Side-chain substitutions in a nanobody against a DUF3567 family protein

The starting design is a nanobody (VHH) modelled with all three CDR loops against a largely helical surface of a DUF3567 family protein from Betaproteobacteria. Nothing here is measured in a laboratory: the structures are predicted, and each effect is judged from the computed interface.

Target sequence: MNLVYVSPQYQVVEYAGERGGFELINRQLGVGTYLRGEMADKFRRSLSDVFQEEPTEELVDEFLGNFDELMRQPAVFH

Starting nanobody: EVQLVESGGGTVQPGGSLRLSCEVSGTISKIIVSGWDRQAPGKQRELVATINSVGITRYADSVKGRFAISRDKDKNTVYLEMNNLKPEDTAVYYCDVLFIGSDPLLARLSWGQGTQVTVSS

The predicted pose of the binder on its target:
């Protein structure tokens, strides 16, 4: 696994292999969701685009906040 | 449930302009990333442009400076303005979106049937 991003509000972890994808974690609520397959590929590209434009924590957290409704599974912080 | 309707394709002369539209409708909570791919006959499908939920864009090198992607959040519509069109831009253009559906509440991918763009003298 690879820790891609951490803020007070969010954590993003990338996993390799057949079950590869991204775990998106709301650290304040202790919940998360998982993106895999083609969705993970599009997420990876878009997150990379956010990082390339001198990102602030505020900008990255705004992007991740669009997934708040999906982050409903109990999560284990890494 | 969720439908993508592409429009704005057609035939133009080299140097001409077209504006593609992709209207997204249905049970949608949020659009995360939207964009355009294209596929010319006998060629692989290629990314043309994307715009994400925070307004950051990406373009293929072959269209930088000529194409502009934008979106209208009120209408859930994505636009591709194509200027200074060249014969190599001839392709079927597909709108695609990564979105969060509202019923059921799931991340989903969808894309349209495509719209033809032909650039010929």
């Amino acid at each position: 696994m690879n820790l891609v991003y951490v803020s007070p509000q969010y954590q993003v972890v990338e996993y390799a292999g057949e079950r590869g994808g991204f775990e998106l974690i709301n650290r304040q609520l202790g919940v998360g969701t998982y993106l895999r397959g083609e969705m993970a590929d599009k997420f990876r590209r878009s997150l990379s685009d956010v990082f390339q434009e001198e990102p602030t924590e505020e900008l990255v957290d705004e992007f991740l906040g669009n997934f708040d409704e999906l982050m409903r599974q109990p999560a284990v912080f890494h | 449930e969720v439908q993508l309707v592409e429009s704005g394709g057609g035939t133009v002369q080299p140097g001409g302009s077209l504006r593609l539209s992709c209207e997204v409708s249905g049970t949608i909570s949020k659009i995360i990333v939207s964009g355009w791919d294209r596929q010319a006959p006998g060629k692989q499908r290629e990314l043309v442009a994307t715009i994400n939920s925070v307004g950051i864009t990406r373009y293929a090198d072959s269209v930088k400076g000529r194409f502009a992607i934008s979106r209208d959040k009120d209408k859930n519509t994505v636009y591709l303005e194509m200027n200074n069109l060249k014969p190599e831009d001839t392709a079927v253009y597909y709108c695609d979106v990564l979105f969060i559906g509202s019923d059921p509440l799931l991340a989903r991918l969808s894309w349209g049937q495509g719209t033809q763009v032909t650039v010929s003298s």

Numbering is sequential along each chain, not by an antibody scheme. In CDR1, Ser29 hydrogen-bonds to target Glu69, and Ile32 lies against target Phe63, Asn66 and Phe67. CDR2 sets Val54 on target Leu59, Glu62 and Phe63, and pairs Arg58 with target Asp49. CDR3 covers target Met39 and Leu70, while its Asp96 forms a salt bridge with target Lys42.

The first step, Thr57Lys in CDR2, leaves the prediction essentially unchanged. Neither side chain keeps contact with the target, and the starting sequence remains the working design.

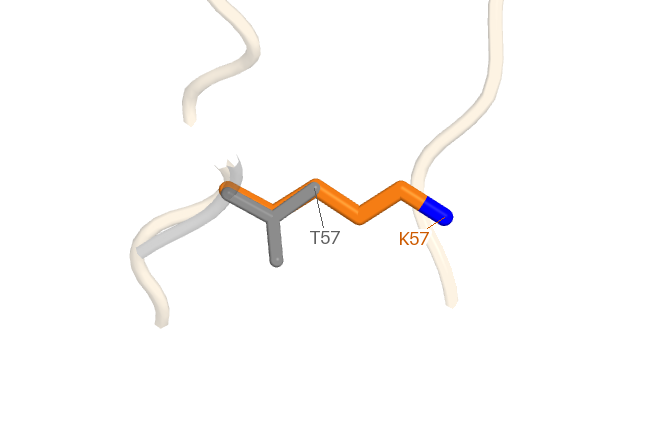
Thr57Lys has no target residue near enough to draw; close-ups show old side chains in gray, new ones in orange and target residues in blue. Only one of the repeated predictions is pictured each time, with dashes for its possible hydrogen bonds; only those that persist from model to model count as bonds in the text.

Ile100Tyr in CDR3 is a large predicted loss. Isoleucine rests on target Phe67 and Leu70, whereas the variant cannot be placed reliably. This hydrophobic patch may not accommodate a bulkier ring with a polar tip.

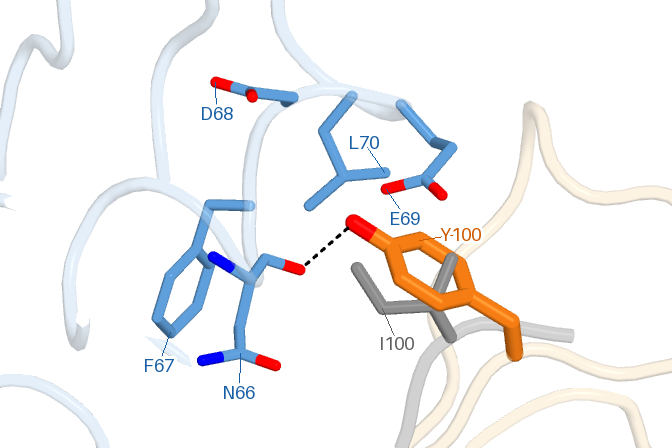
Ile100Tyr beside target Asn66 through Leu70.

Lys30Tyr/Ile32Phe in CDR1 comes out far behind in the prediction. Both original residues touch target Asn66, with Ile32 also reaching Phe63 and Phe67. The variant has no dependable pose, so crowding by either ring is only a possibility.

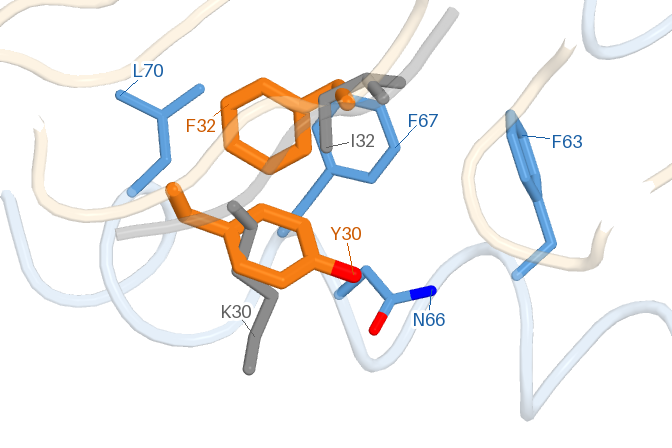
Lys30Tyr/Ile32Phe with target Phe63, Asn66, Phe67 and Leu70.

Val33Ile in CDR1 is expected to enhance affinity and enters the working design. Valine only grazes target Ser46, while isoleucine, one carbon larger, settles against Ser46 and Lys42. Binder Ser53 also gains packing with target Asn66. The closer fit apparently outweighs the contacts that binder Ile32, Leu98 and Ile100 lose with target Phe63, Lys42 and Phe67, respectively.

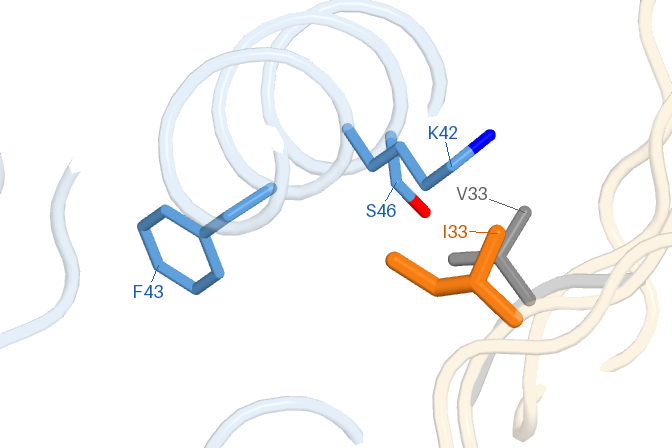
Val33Ile with target Lys42, Phe43 and Ser46.

With Ile56Val in CDR2, computed binding holds level, and isoleucine stays. Valine retains target Asp49 and Glu53 but no longer reaches Val50, a contact that therefore seems dispensable.

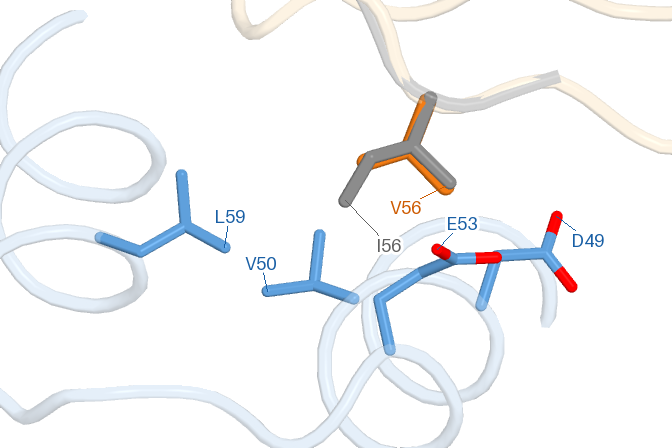
Ile56Val with target Asp49, Val50, Glu53 and Leu59.

Ser29Asn/Leu109Trp, spanning CDR1 and CDR3, underperforms badly in silico. Asparagine loses serine's hydrogen bond to target Glu69, and binder Leu105 also stops packing there. Tryptophan keeps leucine's contacts with target Glu38 and Lys42 but misses Met39. Either substitution could be responsible.

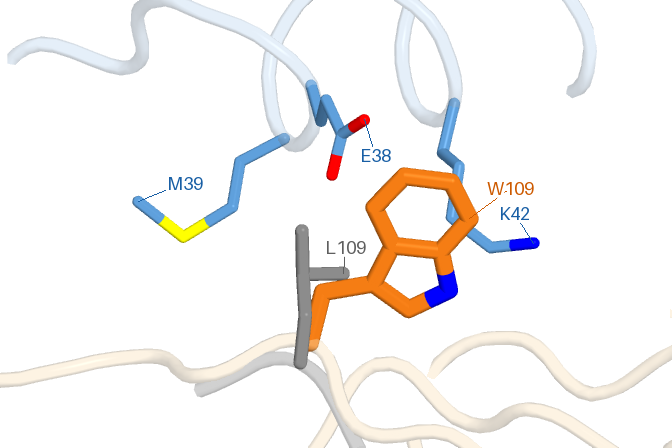
Leu109Trp with target Glu38, Met39 and Lys42.

Leu105Gly/Leu109His in CDR3 is expected to reduce affinity. Leu105 lies against target Glu69 and makes a backbone hydrogen bond to Arg72, whereas glycine only skims them. Histidine gives up target Met39 and hydrogen-bonds to Glu38, as binder Trp111 now does. These new bonds seem not to offset the lost contacts or glycine's flexibility.

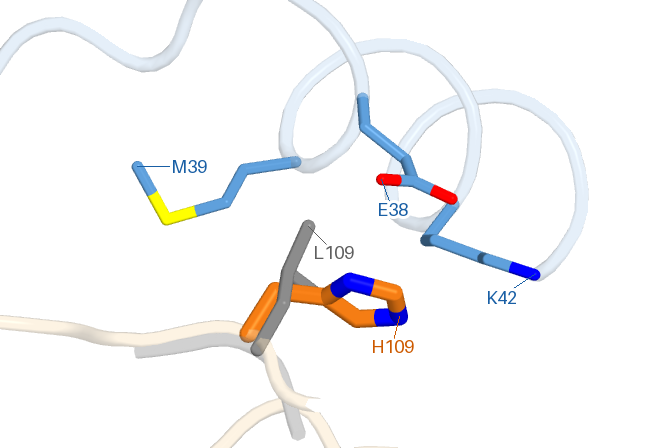
Leu109His with target Glu38, Met39 and Lys42.

Computed binding goes down with Ser29Arg. Although arginine complements the charge of target Glu69, it hardly reaches that residue. Serine's hydrogen bond disappears, along with the packing of binder Leu105 on the same glutamate, suggesting that geometry matters more than charge here.

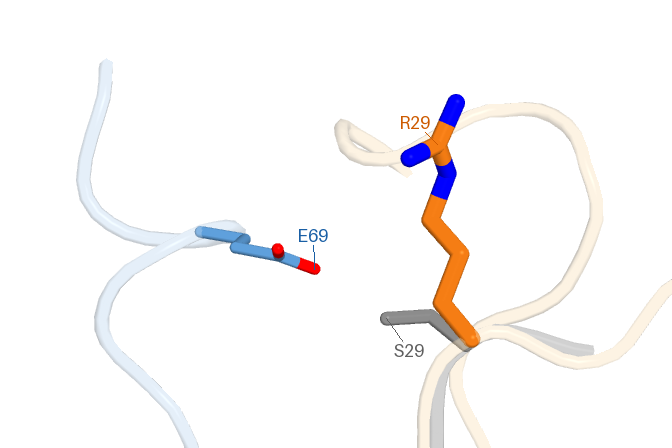
Ser29Arg beside target Glu69.

Ile32Leu/Ser53Ala, in CDR1 and CDR2, comes out ahead in the prediction, and both substitutions join the working design. Leucine keeps the contacts with target Asn66 and Phe67, while alanine stays against Asn66 without serine's hydrogen bond. Binder Lys30 now bonds to Asn66 instead, and framework Trp111 meets target Glu38. This rearrangement may explain the gain, but neither substitution can be credited alone.

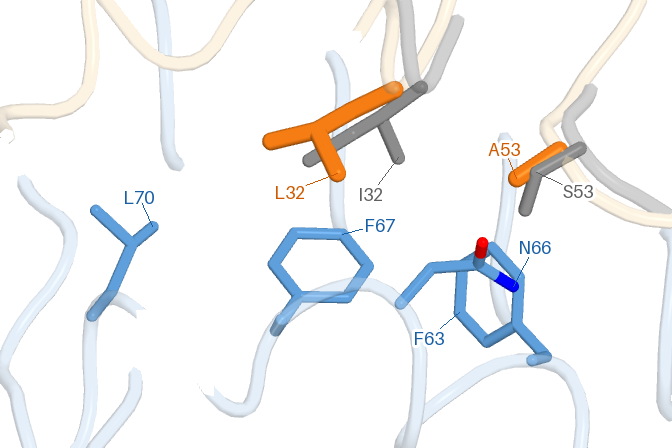
Ile32Leu/Ser53Ala with target Phe63, Asn66, Phe67 and Leu70.

Arg58Asn in CDR2 is neutral in silico and is not retained. Arginine forms a salt bridge with target Asp49 but sits near the positive Arg45, whereas asparagine hydrogen-bonds to Asp49 without carrying a charge. Lost attraction and relieved repulsion may roughly cancel.

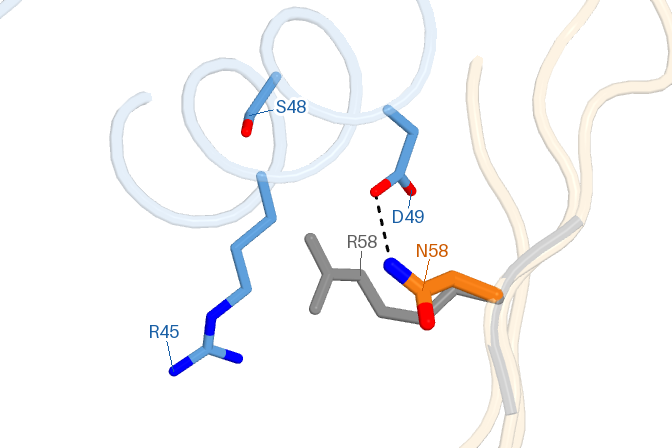
Arg58Asn with target Arg45, Ser48 and Asp49.

Leu109Ile ties with the working design in the prediction, so leucine remains. Both isomers touch target Glu38 and Lys42. Isoleucine adds Met39, and binder Leu98 regains target Lys42, yet these extra contacts bring no evident benefit.

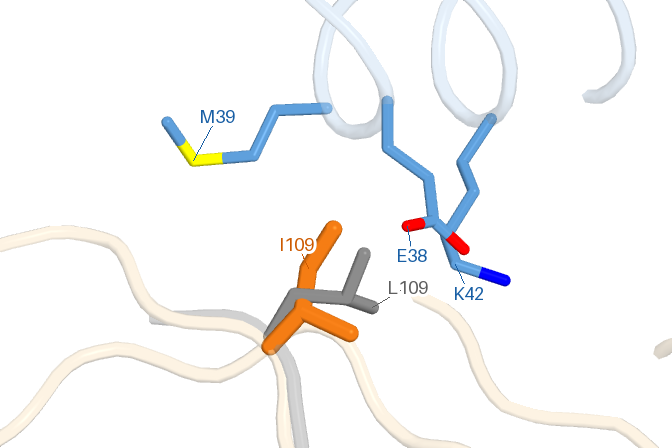
Leu109Ile with target Glu38, Met39 and Lys42.

Computed binding falls sharply with Ile56Thr/Arg58Asn. Threonine keeps isoleucine's contacts with target Asp49 and Val50, and asparagine again replaces the salt bridge with a hydrogen bond. Since Arg58Asn alone is neutral, the loss points to threonine or to the combination. The contacts do not explain it, but the earlier tolerance of similarly sized valine suggests a cost for burying a hydroxyl.

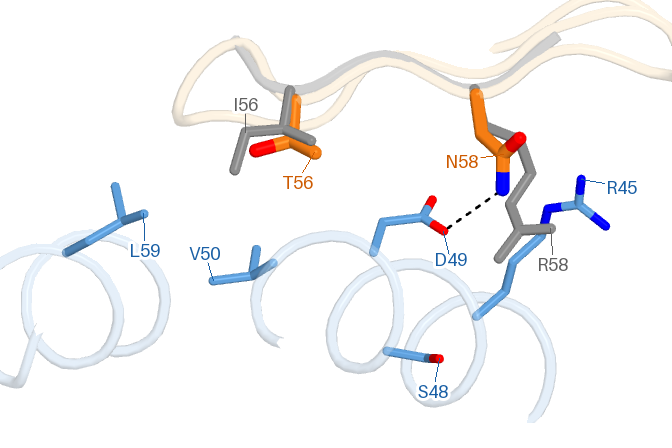
Ile56Thr/Arg58Asn with target Arg45, Asp49, Val50 and Leu59.

Ile33Arg is expected to reduce affinity greatly. Isoleucine sits against target Ser46, and its replacement leaves the pose uncertain. A long cation probably fits poorly in a snug site near target Lys42.

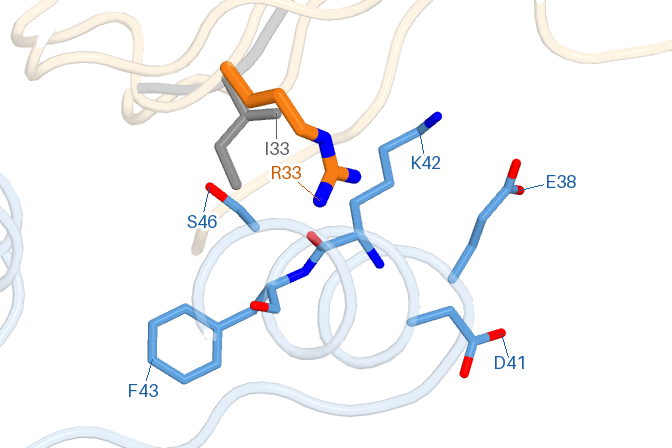
Ile33Arg laid onto the earlier design's pose, with target Glu38, Asp41, Lys42, Phe43 and Ser46.

Lys30Tyr by itself gives a predicted loss. Tyrosine still touches target Asn66, but the hydrogen bond now goes to its backbone, and binder Ser29 loses its bond to target Glu69. The drop is smaller than with Lys30Tyr/Ile32Phe, hinting that phenylalanine contributes in that step, although the backgrounds differ.

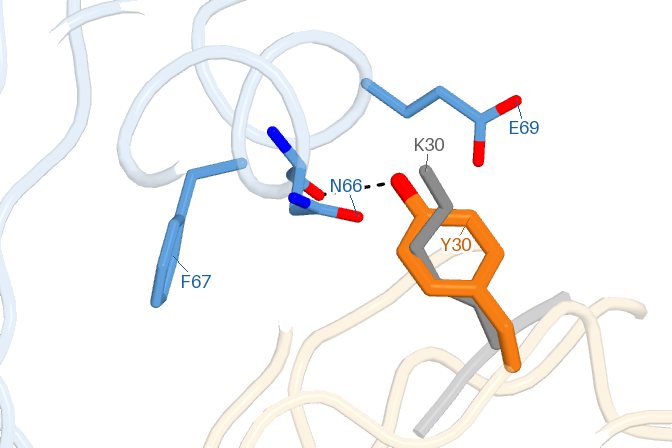
Lys30Tyr with target Asn66, Phe67 and Glu69.

Ser29Lys/Lys30Pro comes out behind in the prediction. Lys29 replaces the hydrogen bond to target Glu69 with a salt bridge, but Pro30 has none of lysine's hold on target Asn66. That loss, or proline's constraint on the loop, may outweigh the new charge pair.

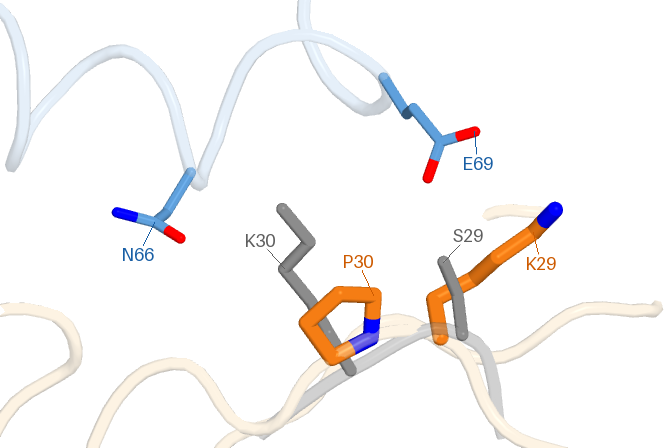
Ser29Lys/Lys30Pro with target Asn66 and Glu69.

Leu32Phe/Arg58Met brings a large predicted loss. Phenylalanine adds target Leu70 to leucine's contacts, while methionine stays against target Arg45 and Asp49 without a salt bridge. Because Arg58Asn loses that bridge harmlessly, likelier causes are the ring's bulk or the absence of any polar bond from position 58.

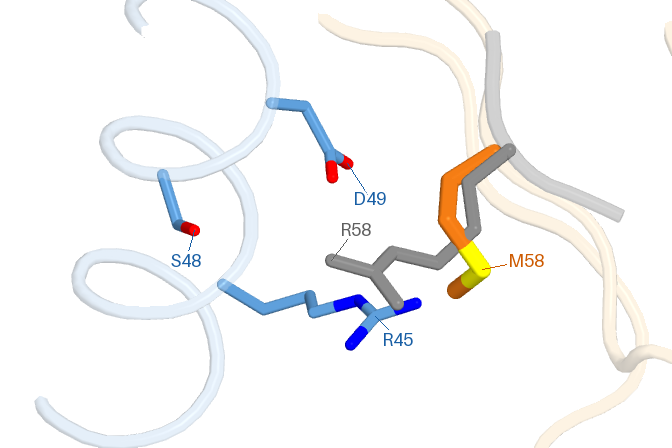
Arg58Met with target Arg45, Ser48 and Asp49.

Thr50Phe/Leu109Met, in CDR2 and CDR3, underperforms by a wide margin in silico. Threonine only brushes target Asp49, whereas phenylalanine lies on Arg45 and Ser46. Methionine exchanges target Glu38 for Met39 and keeps Lys42. Binder Lys30 loses target Asn66 altogether, so one or both substitutions may shift how the nanobody sits.

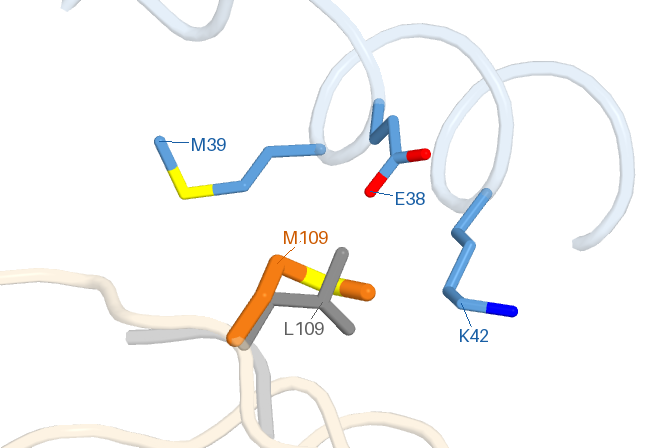
Leu109Met with target Glu38, Met39 and Lys42.

The best design overall is Ile32Leu/Val33Ile/Ser53Ala, which outperforms the starting nanobody in silico and has a confidently predicted interface.

Final nanobody: EVQLVESGGGTVQPGGSLRLSCEVSGTISKILISGWDRQAPGKQRELVATINAVGITRYADSVKGRFAISRDKDKNTVYLEMNNLKPEDTAVYYCDVLFIGSDPLLARLSWGQGTQVTVSS

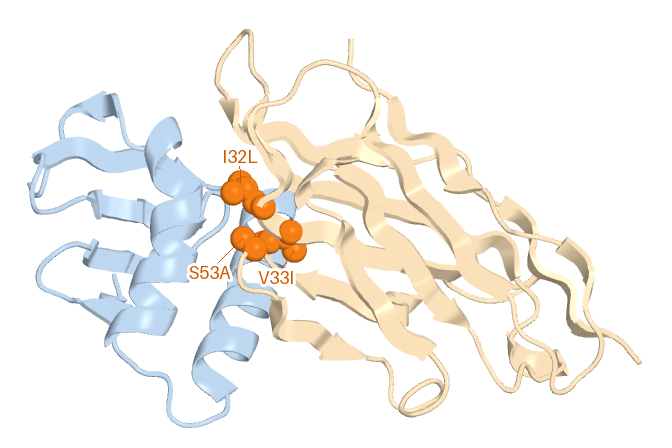
The final complex, with the target in pale blue, the binder in pale orange and side chains that differ from the start as orange spheres.

Against this target, the predictions favor aliphatic side chains of modest size. They prefer Ile33 against target Ser46, and Leu32 together with Ala53 around target Asn66. Position 56 takes isoleucine or valine, and position 109 leucine or isoleucine. Binder Val54, Leu98 and Ile100 cover hydrophobic target residues, including Phe63, Met39 and Leu70, respectively.

The favored designs also keep polar links from binder to target: Ser29 to Glu69, Lys30 to Asn66, and arginine or asparagine at 58 to Asp49. The links from Asn52 to Ser46 and Asp96 to Lys42 persist but are untested by substitution. The predictions argue against arginine at 29 or 33 and tyrosine at 30 or 100. On the weaker evidence of paired substitutions, they also discourage aromatic rings at 32, 50 or 109, threonine at 56, proline at 30 and glycine at 105.